# A nanobody against a PemK/MazF family toxin

The target was a type II toxin-antitoxin system PemK/MazF family toxin from Acidimicrobiia.

Target sequence: MDGRSPLTAAAGDIWLADRGEEARRLVFVISDSRFHRLAERAIVAPVLLTAPVPPRPWHIPLTENRAVAVNQLGTLAIDRLLERVEWAGAETLRQARRAVRAITS

Starting nanobody, numbered sequentially along the chain: QVQLQESGGGLVQAGGSLKLSCTASGLTFSSYAMGWFRQIARKKREFVASISSSGGTTNYLDSVKGRFIISRDDAKNTLYLQMNSLKPEDTAVYYCAATDLSTRLRHDAVYAYWGQGTQVTVSS

All structures and outcomes described here were computed, and none was measured experimentally.

## The C-terminal end of CDR3

Round 1 made the substitution Y111W in the binder's CDR3 and gave a much poorer predicted binder than the starting design. Tyr111 had only grazed target Leu49, and with tryptophan there the nanobody could not be placed reliably. So light a contact did not explain so large a loss.

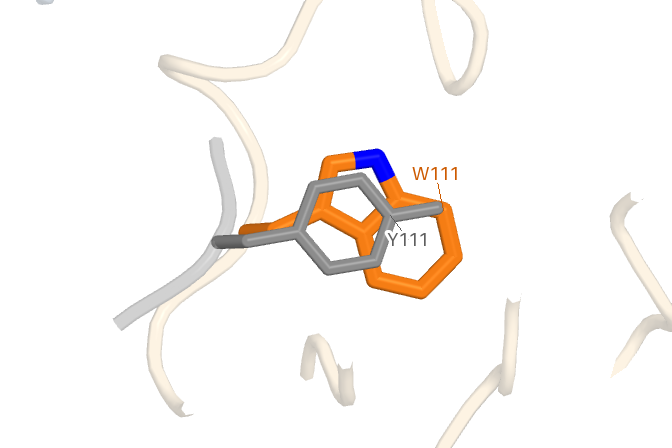
Y111W, with the old side chain in gray and the new in orange; target residues, blue in the close-ups, are too distant to appear here. Here and below, any dashes link polar atoms that lie close in one sampled model; the discussion ignores those that don't recur across predictions.

In round 2, Y113L made the starting design a poorer predicted binder. Tyr113 had rested against Thr50 in a target loop, while the leucine variant's placement was uncertain. Leucine kept the hydrophobic character, but may have been an inadequate replacement for the broad, flat ring.

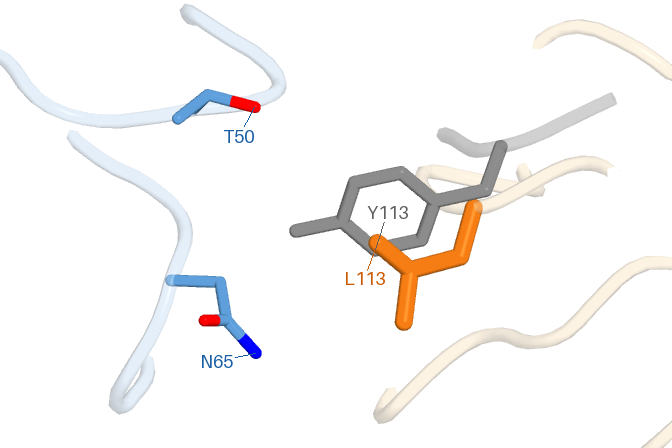
Y113L beside target Thr50 and Asn65.

A much poorer predicted binder came from V110A in round 3. Val110 had packed against Leu26 on a target strand, and no dependable complex emerged with alanine. Removing the valine's methyl branches probably left that hydrophobic surface poorly covered.

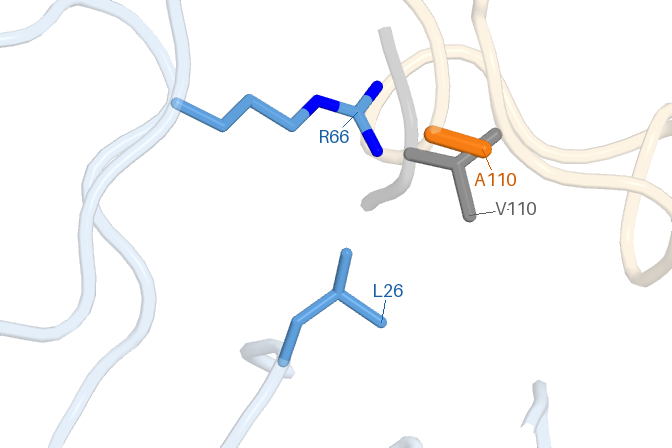
V110A with target Leu26 and Arg66.

## CDR3 at target Arg66 and Glu83

Round 4 paired R104N with A109D, yielding a far poorer predicted binder than the start. Binder Arg104 had formed a salt bridge with target Glu83, packed against Glu83 and Val85, and hydrogen-bonded to the Arg84 backbone. Binder Ala109 had brushed target Leu16, Arg24, Arg25, Leu26 and Leu49. The variant had no clear binding mode, and either the shorter, neutral asparagine or the new charge near leucines could have been responsible.

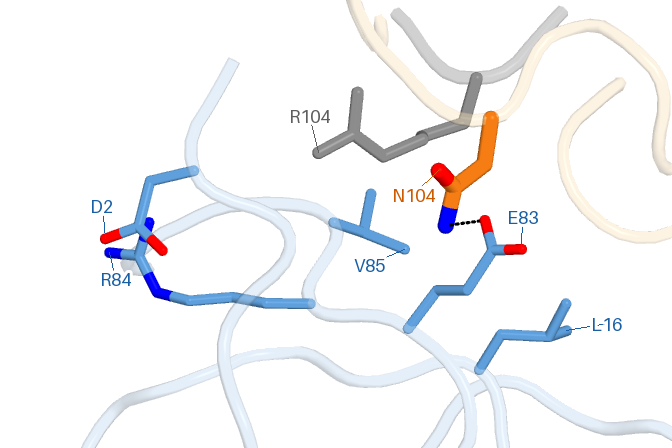
R104N among target Leu16, Glu83, Arg84 and Val85.

With L101V, round 5 produced a better predicted binder, which became the best design so far. Valine lay against target Arg66 just as leucine had, while binder Asp100 lost its hydrogen bond to target Asn65. The compact, beta-branched side chain may have suited the loop's shape, but the contacts did not account for the gain.

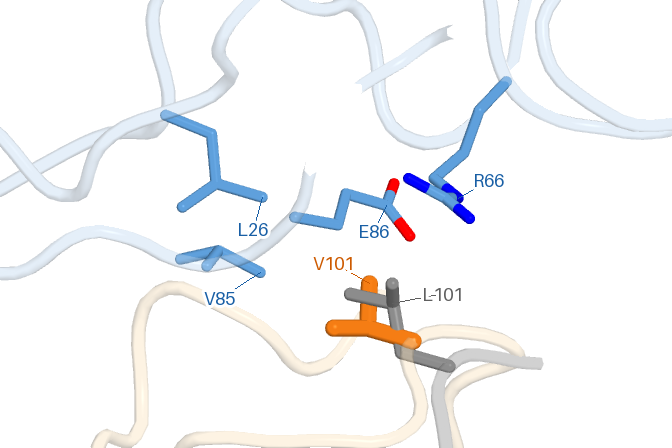
L101V with target Leu26, Arg66, Val85 and Glu86.

Round 6 added D100S, T103Q, V110T and Y113A to the Val101 design, and the result was a much poorer predicted binder. Asp100 had made a salt bridge with target Arg66 and a hydrogen bond to Thr63, and binder Thr103 had hydrogen-bonded to the target's Val85 backbone. Val110 and Tyr113 had covered target Leu26 and Thr50, respectively. Charge and packing changed together and no trustworthy complex remained, so no single substitution could be blamed.

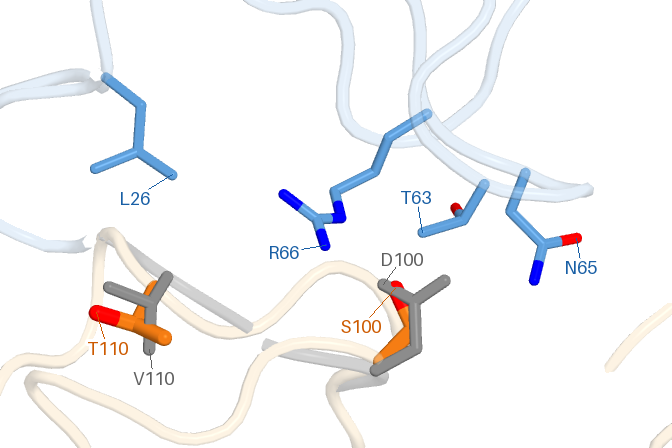
D100S and V110T, overlaid on the earlier design's pose, with target Leu26, Thr63, Asn65 and Arg66.

Y32H, R104G, H107S and V110G together made a far poorer predicted binder in round 7. Tyr32, in the binder's CDR1, had hydrogen-bonded to target Asn65, while the other three had engaged the target's strands at Leu16, Leu26 and Glu83 to Val85. The new contacts could not be established. Glycine removes side-chain packing and loosens a loop, and both effects may have contributed.

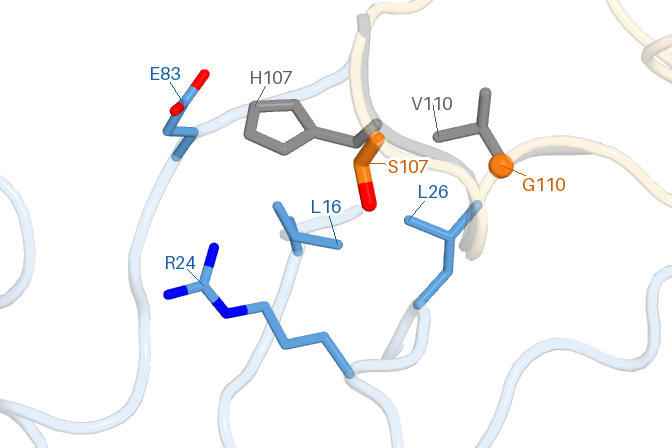
H107S and V110G, superimposed on the earlier pose, near target Leu16, Arg24, Leu26 and Glu83.

Round 8 tested H107G alone, and the variant was a much poorer predicted binder. His107 had nestled against target Leu16 and Glu83 and hydrogen-bonded to the glutamate; without it, the nanobody found no convincing position. An imidazole offers both a flat face and polar nitrogens, which probably suited a spot where a leucine adjoined a carboxylate.

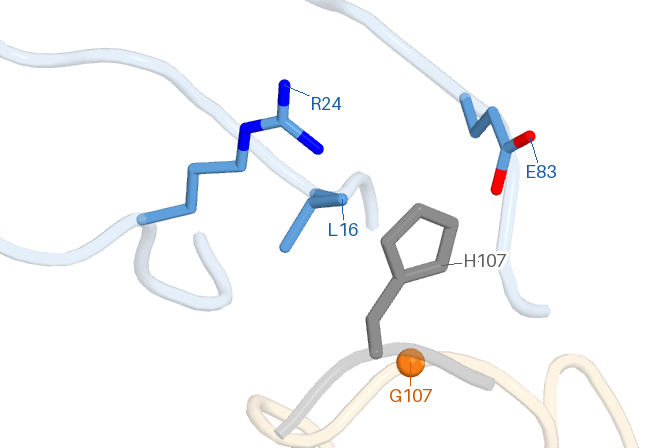
H107G facing target Leu16, Arg24 and Glu83.

On its own, D100S gave a far poorer predicted binder in round 9. Asp100 had fitted against target Thr63 and Arg66, hydrogen-bonding to the former and pairing with the latter's positive charge. Serine is neutral and shorter, so it could not supply that salt bridge, a likely reason the modelled complex became uncertain.

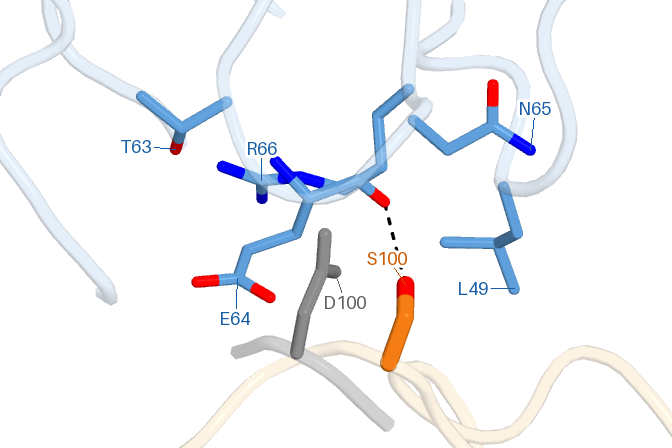
D100S with target Leu49 and Thr63 to Arg66.

## CDR1 and the CDR3 residues facing the target's strands

Round 10 combined Y32E, D100E, R104K and A109Y into a much poorer predicted binder than the Val101 design. The substitutions at 100 and 104 kept their charges but altered the geometry offered to target Arg66 and Glu83. Tyr32, the partner of target Asn65, became acidic, and Ala109, which by then sat against target Arg24, became bulky. With no reliable placement, these effects could not be separated.

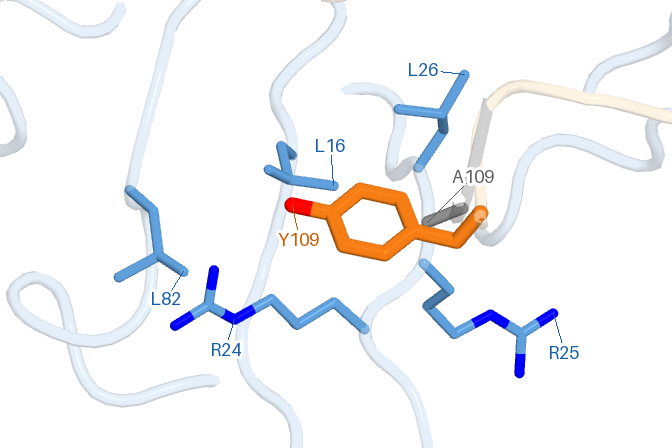
A109Y, laid onto the earlier pose, among target Leu16, Arg24, Arg25, Leu26 and Leu82.

In round 11, Y32Q with V101D was a poorer predicted binder. Asp101 replaced valine's packing against target Arg66 with a salt bridge, while Gln32 did not keep the hydrogen bond to target Asn65. Elsewhere, binder Lys44 gained a salt bridge with target Asp18, and the backbone of binder Arg45 hydrogen-bonded to target Arg24. Binder Asp100 switched its hydrogen bond from target Thr63 to Asn65, binder Thr103 released the target's Val85 backbone, and binder Arg104 stopped packing against target Glu83. The new charge pairs apparently did not repay this rearrangement.

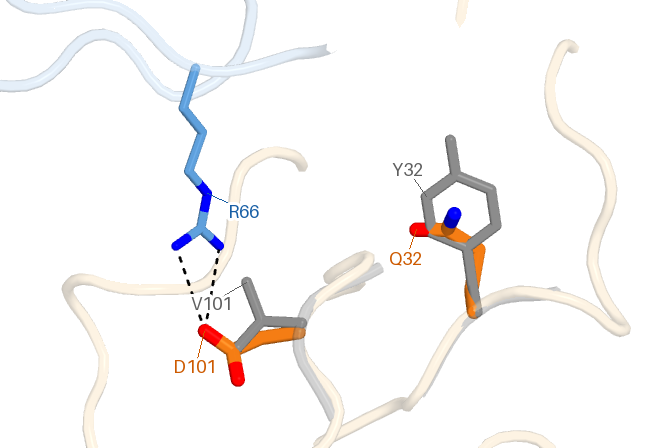
V101D and Y32Q with target Arg66, the old binder laid onto the new pose.

Y32K, in round 12, left a far poorer predicted binder. Tyrosine had hydrogen-bonded to target Asn65, whereas the lysine variant could not be positioned with confidence. A flexible positive side chain may have been unwelcome beside the target loop that also carried Arg66.

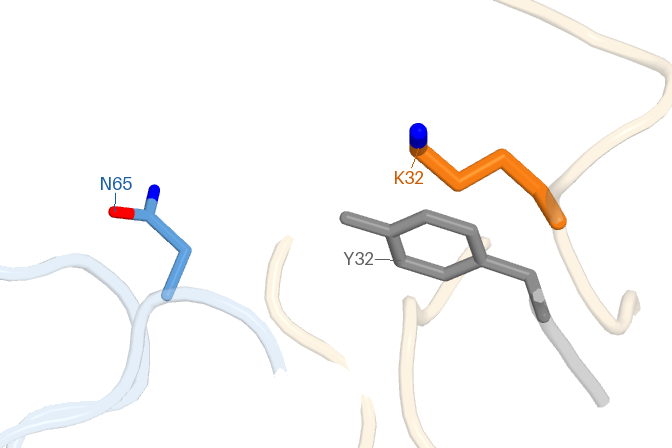
Y32K next to target Asn65.

Round 13 isolated A109Y and returned a much poorer predicted binder. Alanine's methyl group had tucked against target Arg24, and no credible complex formed with tyrosine. The ring probably needed more room than the site offered, which could also have been enough to explain round 10.

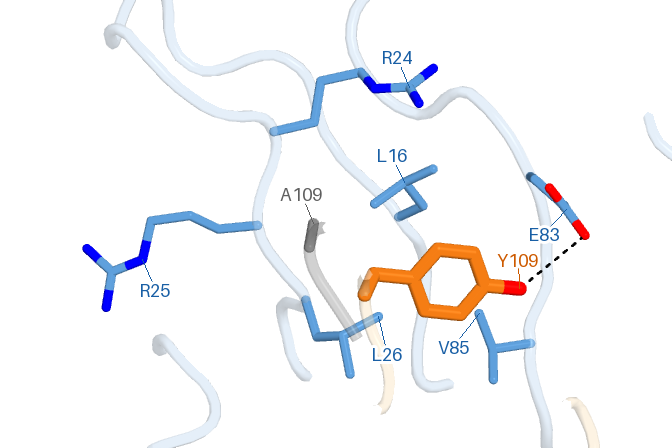
A109Y with target Leu16, Arg24 to Leu26, Glu83 and Val85.

The round 14 variant, carrying Y32M, D100S, T103N and R104P, was a far poorer predicted binder. The replaced residues had made polar contacts with the target's Thr63 to Arg66 loop and Glu83 to Val85 strand; their successors' contacts were unresolved. D100S had already been damaging alone, and proline may also have distorted CDR3.

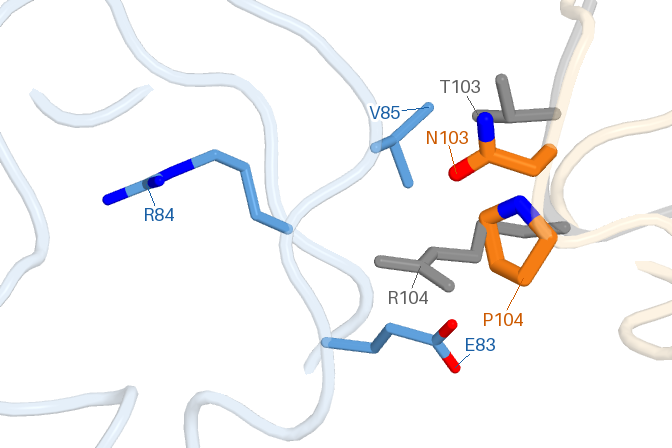
R104P and T103N alongside target Glu83, Arg84 and Val85.

Round 15 introduced H107R and A109L, making a much poorer predicted binder. His107 had lain against target Leu16 and Glu83, and binder Ala109 against target Arg24. Although arginine could in principle pair with the glutamate, no dependable arrangement emerged, perhaps because the larger side chains crowded this patch.

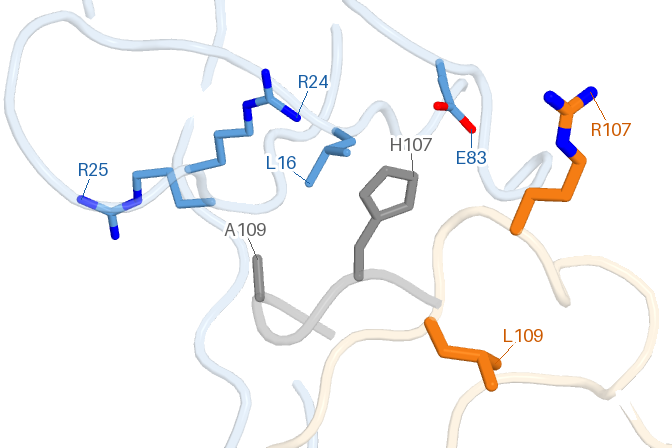
H107R and A109L, overlaid on the earlier pose, with target Leu16, Arg24, Arg25 and Glu83.

After V110L in round 16, the nanobody was a far poorer predicted binder. Valine's packing against target Leu26 gave way to an ill-defined complex. Since alanine had also fared badly here, the position seemed to require a particular size and shape as well as hydrophobicity. The best design so far still carried only L101V.

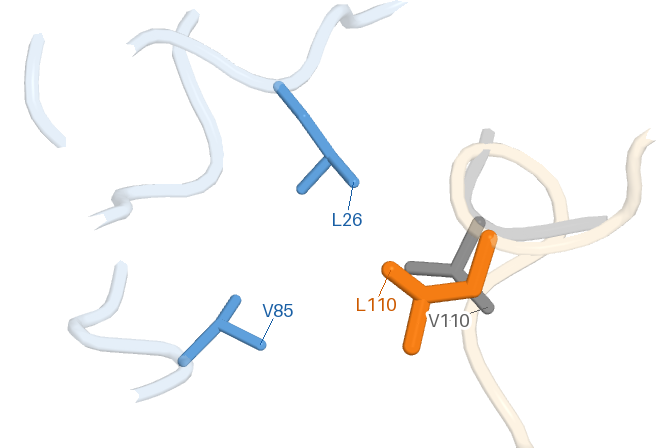
V110L near target Leu26 and Val85.

## CDR1 and the middle of CDR3

Round 17 brought together S31K, T103R, R104S and Y111W, giving a better predicted binder, and all four were carried forward. Ser31 had lacked a stable partner, and Lys31 just reached target Glu64. Arg103 gave up threonine's hydrogen bond to the target's Val85 backbone and sat near the like charge of target Arg84. Ser104 traded arginine's salt bridge, packing and backbone bond for a hydrogen bond to target Glu83, against which binder His107 no longer packed. Trp111, like the tyrosine, only skimmed target Leu49.

These contacts did not explain the improvement, and no substitution could be credited alone. The round did show that Arg104 was replaceable in this setting, and that Y111W, harmful in the starting design, could be accommodated alongside other changes.

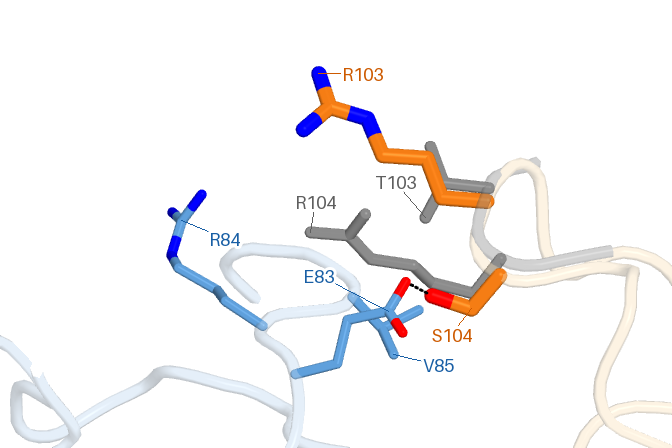
R104S and T103R beside target Glu83, Arg84 and Val85.

Adding Y32Q and S102K in round 18 made a better predicted binder than the round 17 design, and both were kept. Gln32 only brushed target Asn65, to which tyrosine had hydrogen-bonded, and neither serine nor lysine at binder position 102 had a lasting target contact. The contacts thus left the gain unexplained. Y32Q had also appeared in round 11 with the opposite outcome, but was never tested alone.

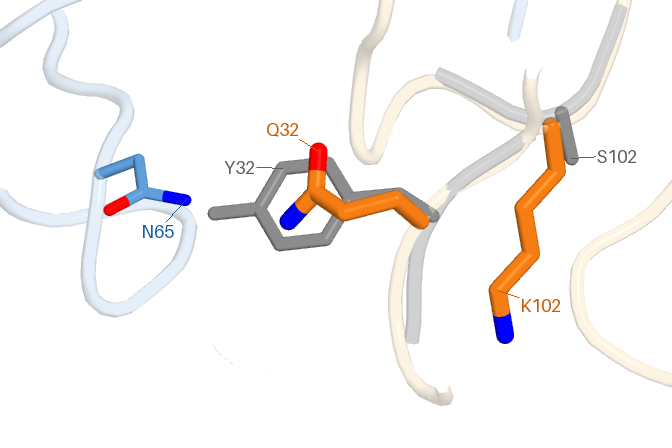
Y32Q and S102K with target Asn65.

Round 19 tried S104L, a much poorer predicted binder than the best design so far. Serine had hydrogen-bonded to target Glu83, and the leucine variant could not be placed reliably. A bulky nonpolar group probably suited the neighbouring carboxylate poorly.

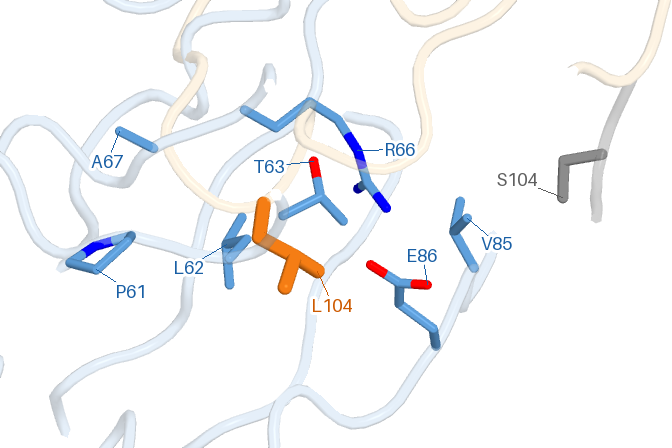
S104L, superimposed on the earlier pose, with target residues including Leu62, Thr63, Arg66, Val85 and Glu86.

## The interface as a whole

The round 18 design was the best overall, carrying S31K, Y32Q, L101V, S102K, T103R, R104S and Y111W. It was a much better predicted binder than the start, and its interface was modelled with confidence.

Final sequence: QVQLQESGGGLVQAGGSLKLSCTASGLTFSKQAMGWFRQIARKKREFVASISSSGGTTNYLDSVKGRFIISRDDAKNTLYLQMNSLKPEDTAVYYCAATDVKRSLRHDAVWAYWGQGTQVTVSS

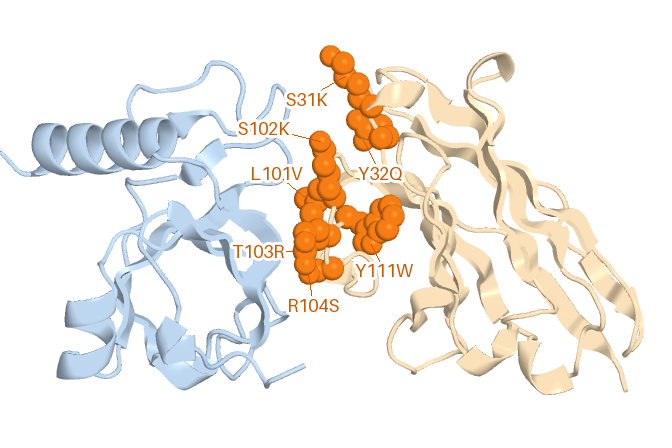
The final complex, with the target in pale blue, the binder in pale orange and side chains that differ from the start as orange spheres.

The predictions favored an interface carried by CDR3. At the target's Thr63 to Arg66 loop, they favored the carboxylate of binder Asp100 with a compact hydrophobic Val101 beside it. Around the strands, they favored binder His107 against target Leu16 and Glu83, a small Ala109 against target Arg24, and a closely fitting Val110 on target Leu26. Binder position 104 did best with a polar partner for target Glu83, first arginine and finally serine. Binder Ala112, never varied, covered target Leu49, and the aromatic Tyr113 covered target Thr50.

In the binder, the predictions disfavored removing the charge at 100 or the rings at 107 and 113, adding bulk at 109, resizing 110, and placing lysine at 32 or leucine at 104. Every predicted gain left Asp100, His107, Ala109, Val110, Ala112 and Tyr113 in place and changed the residues around them.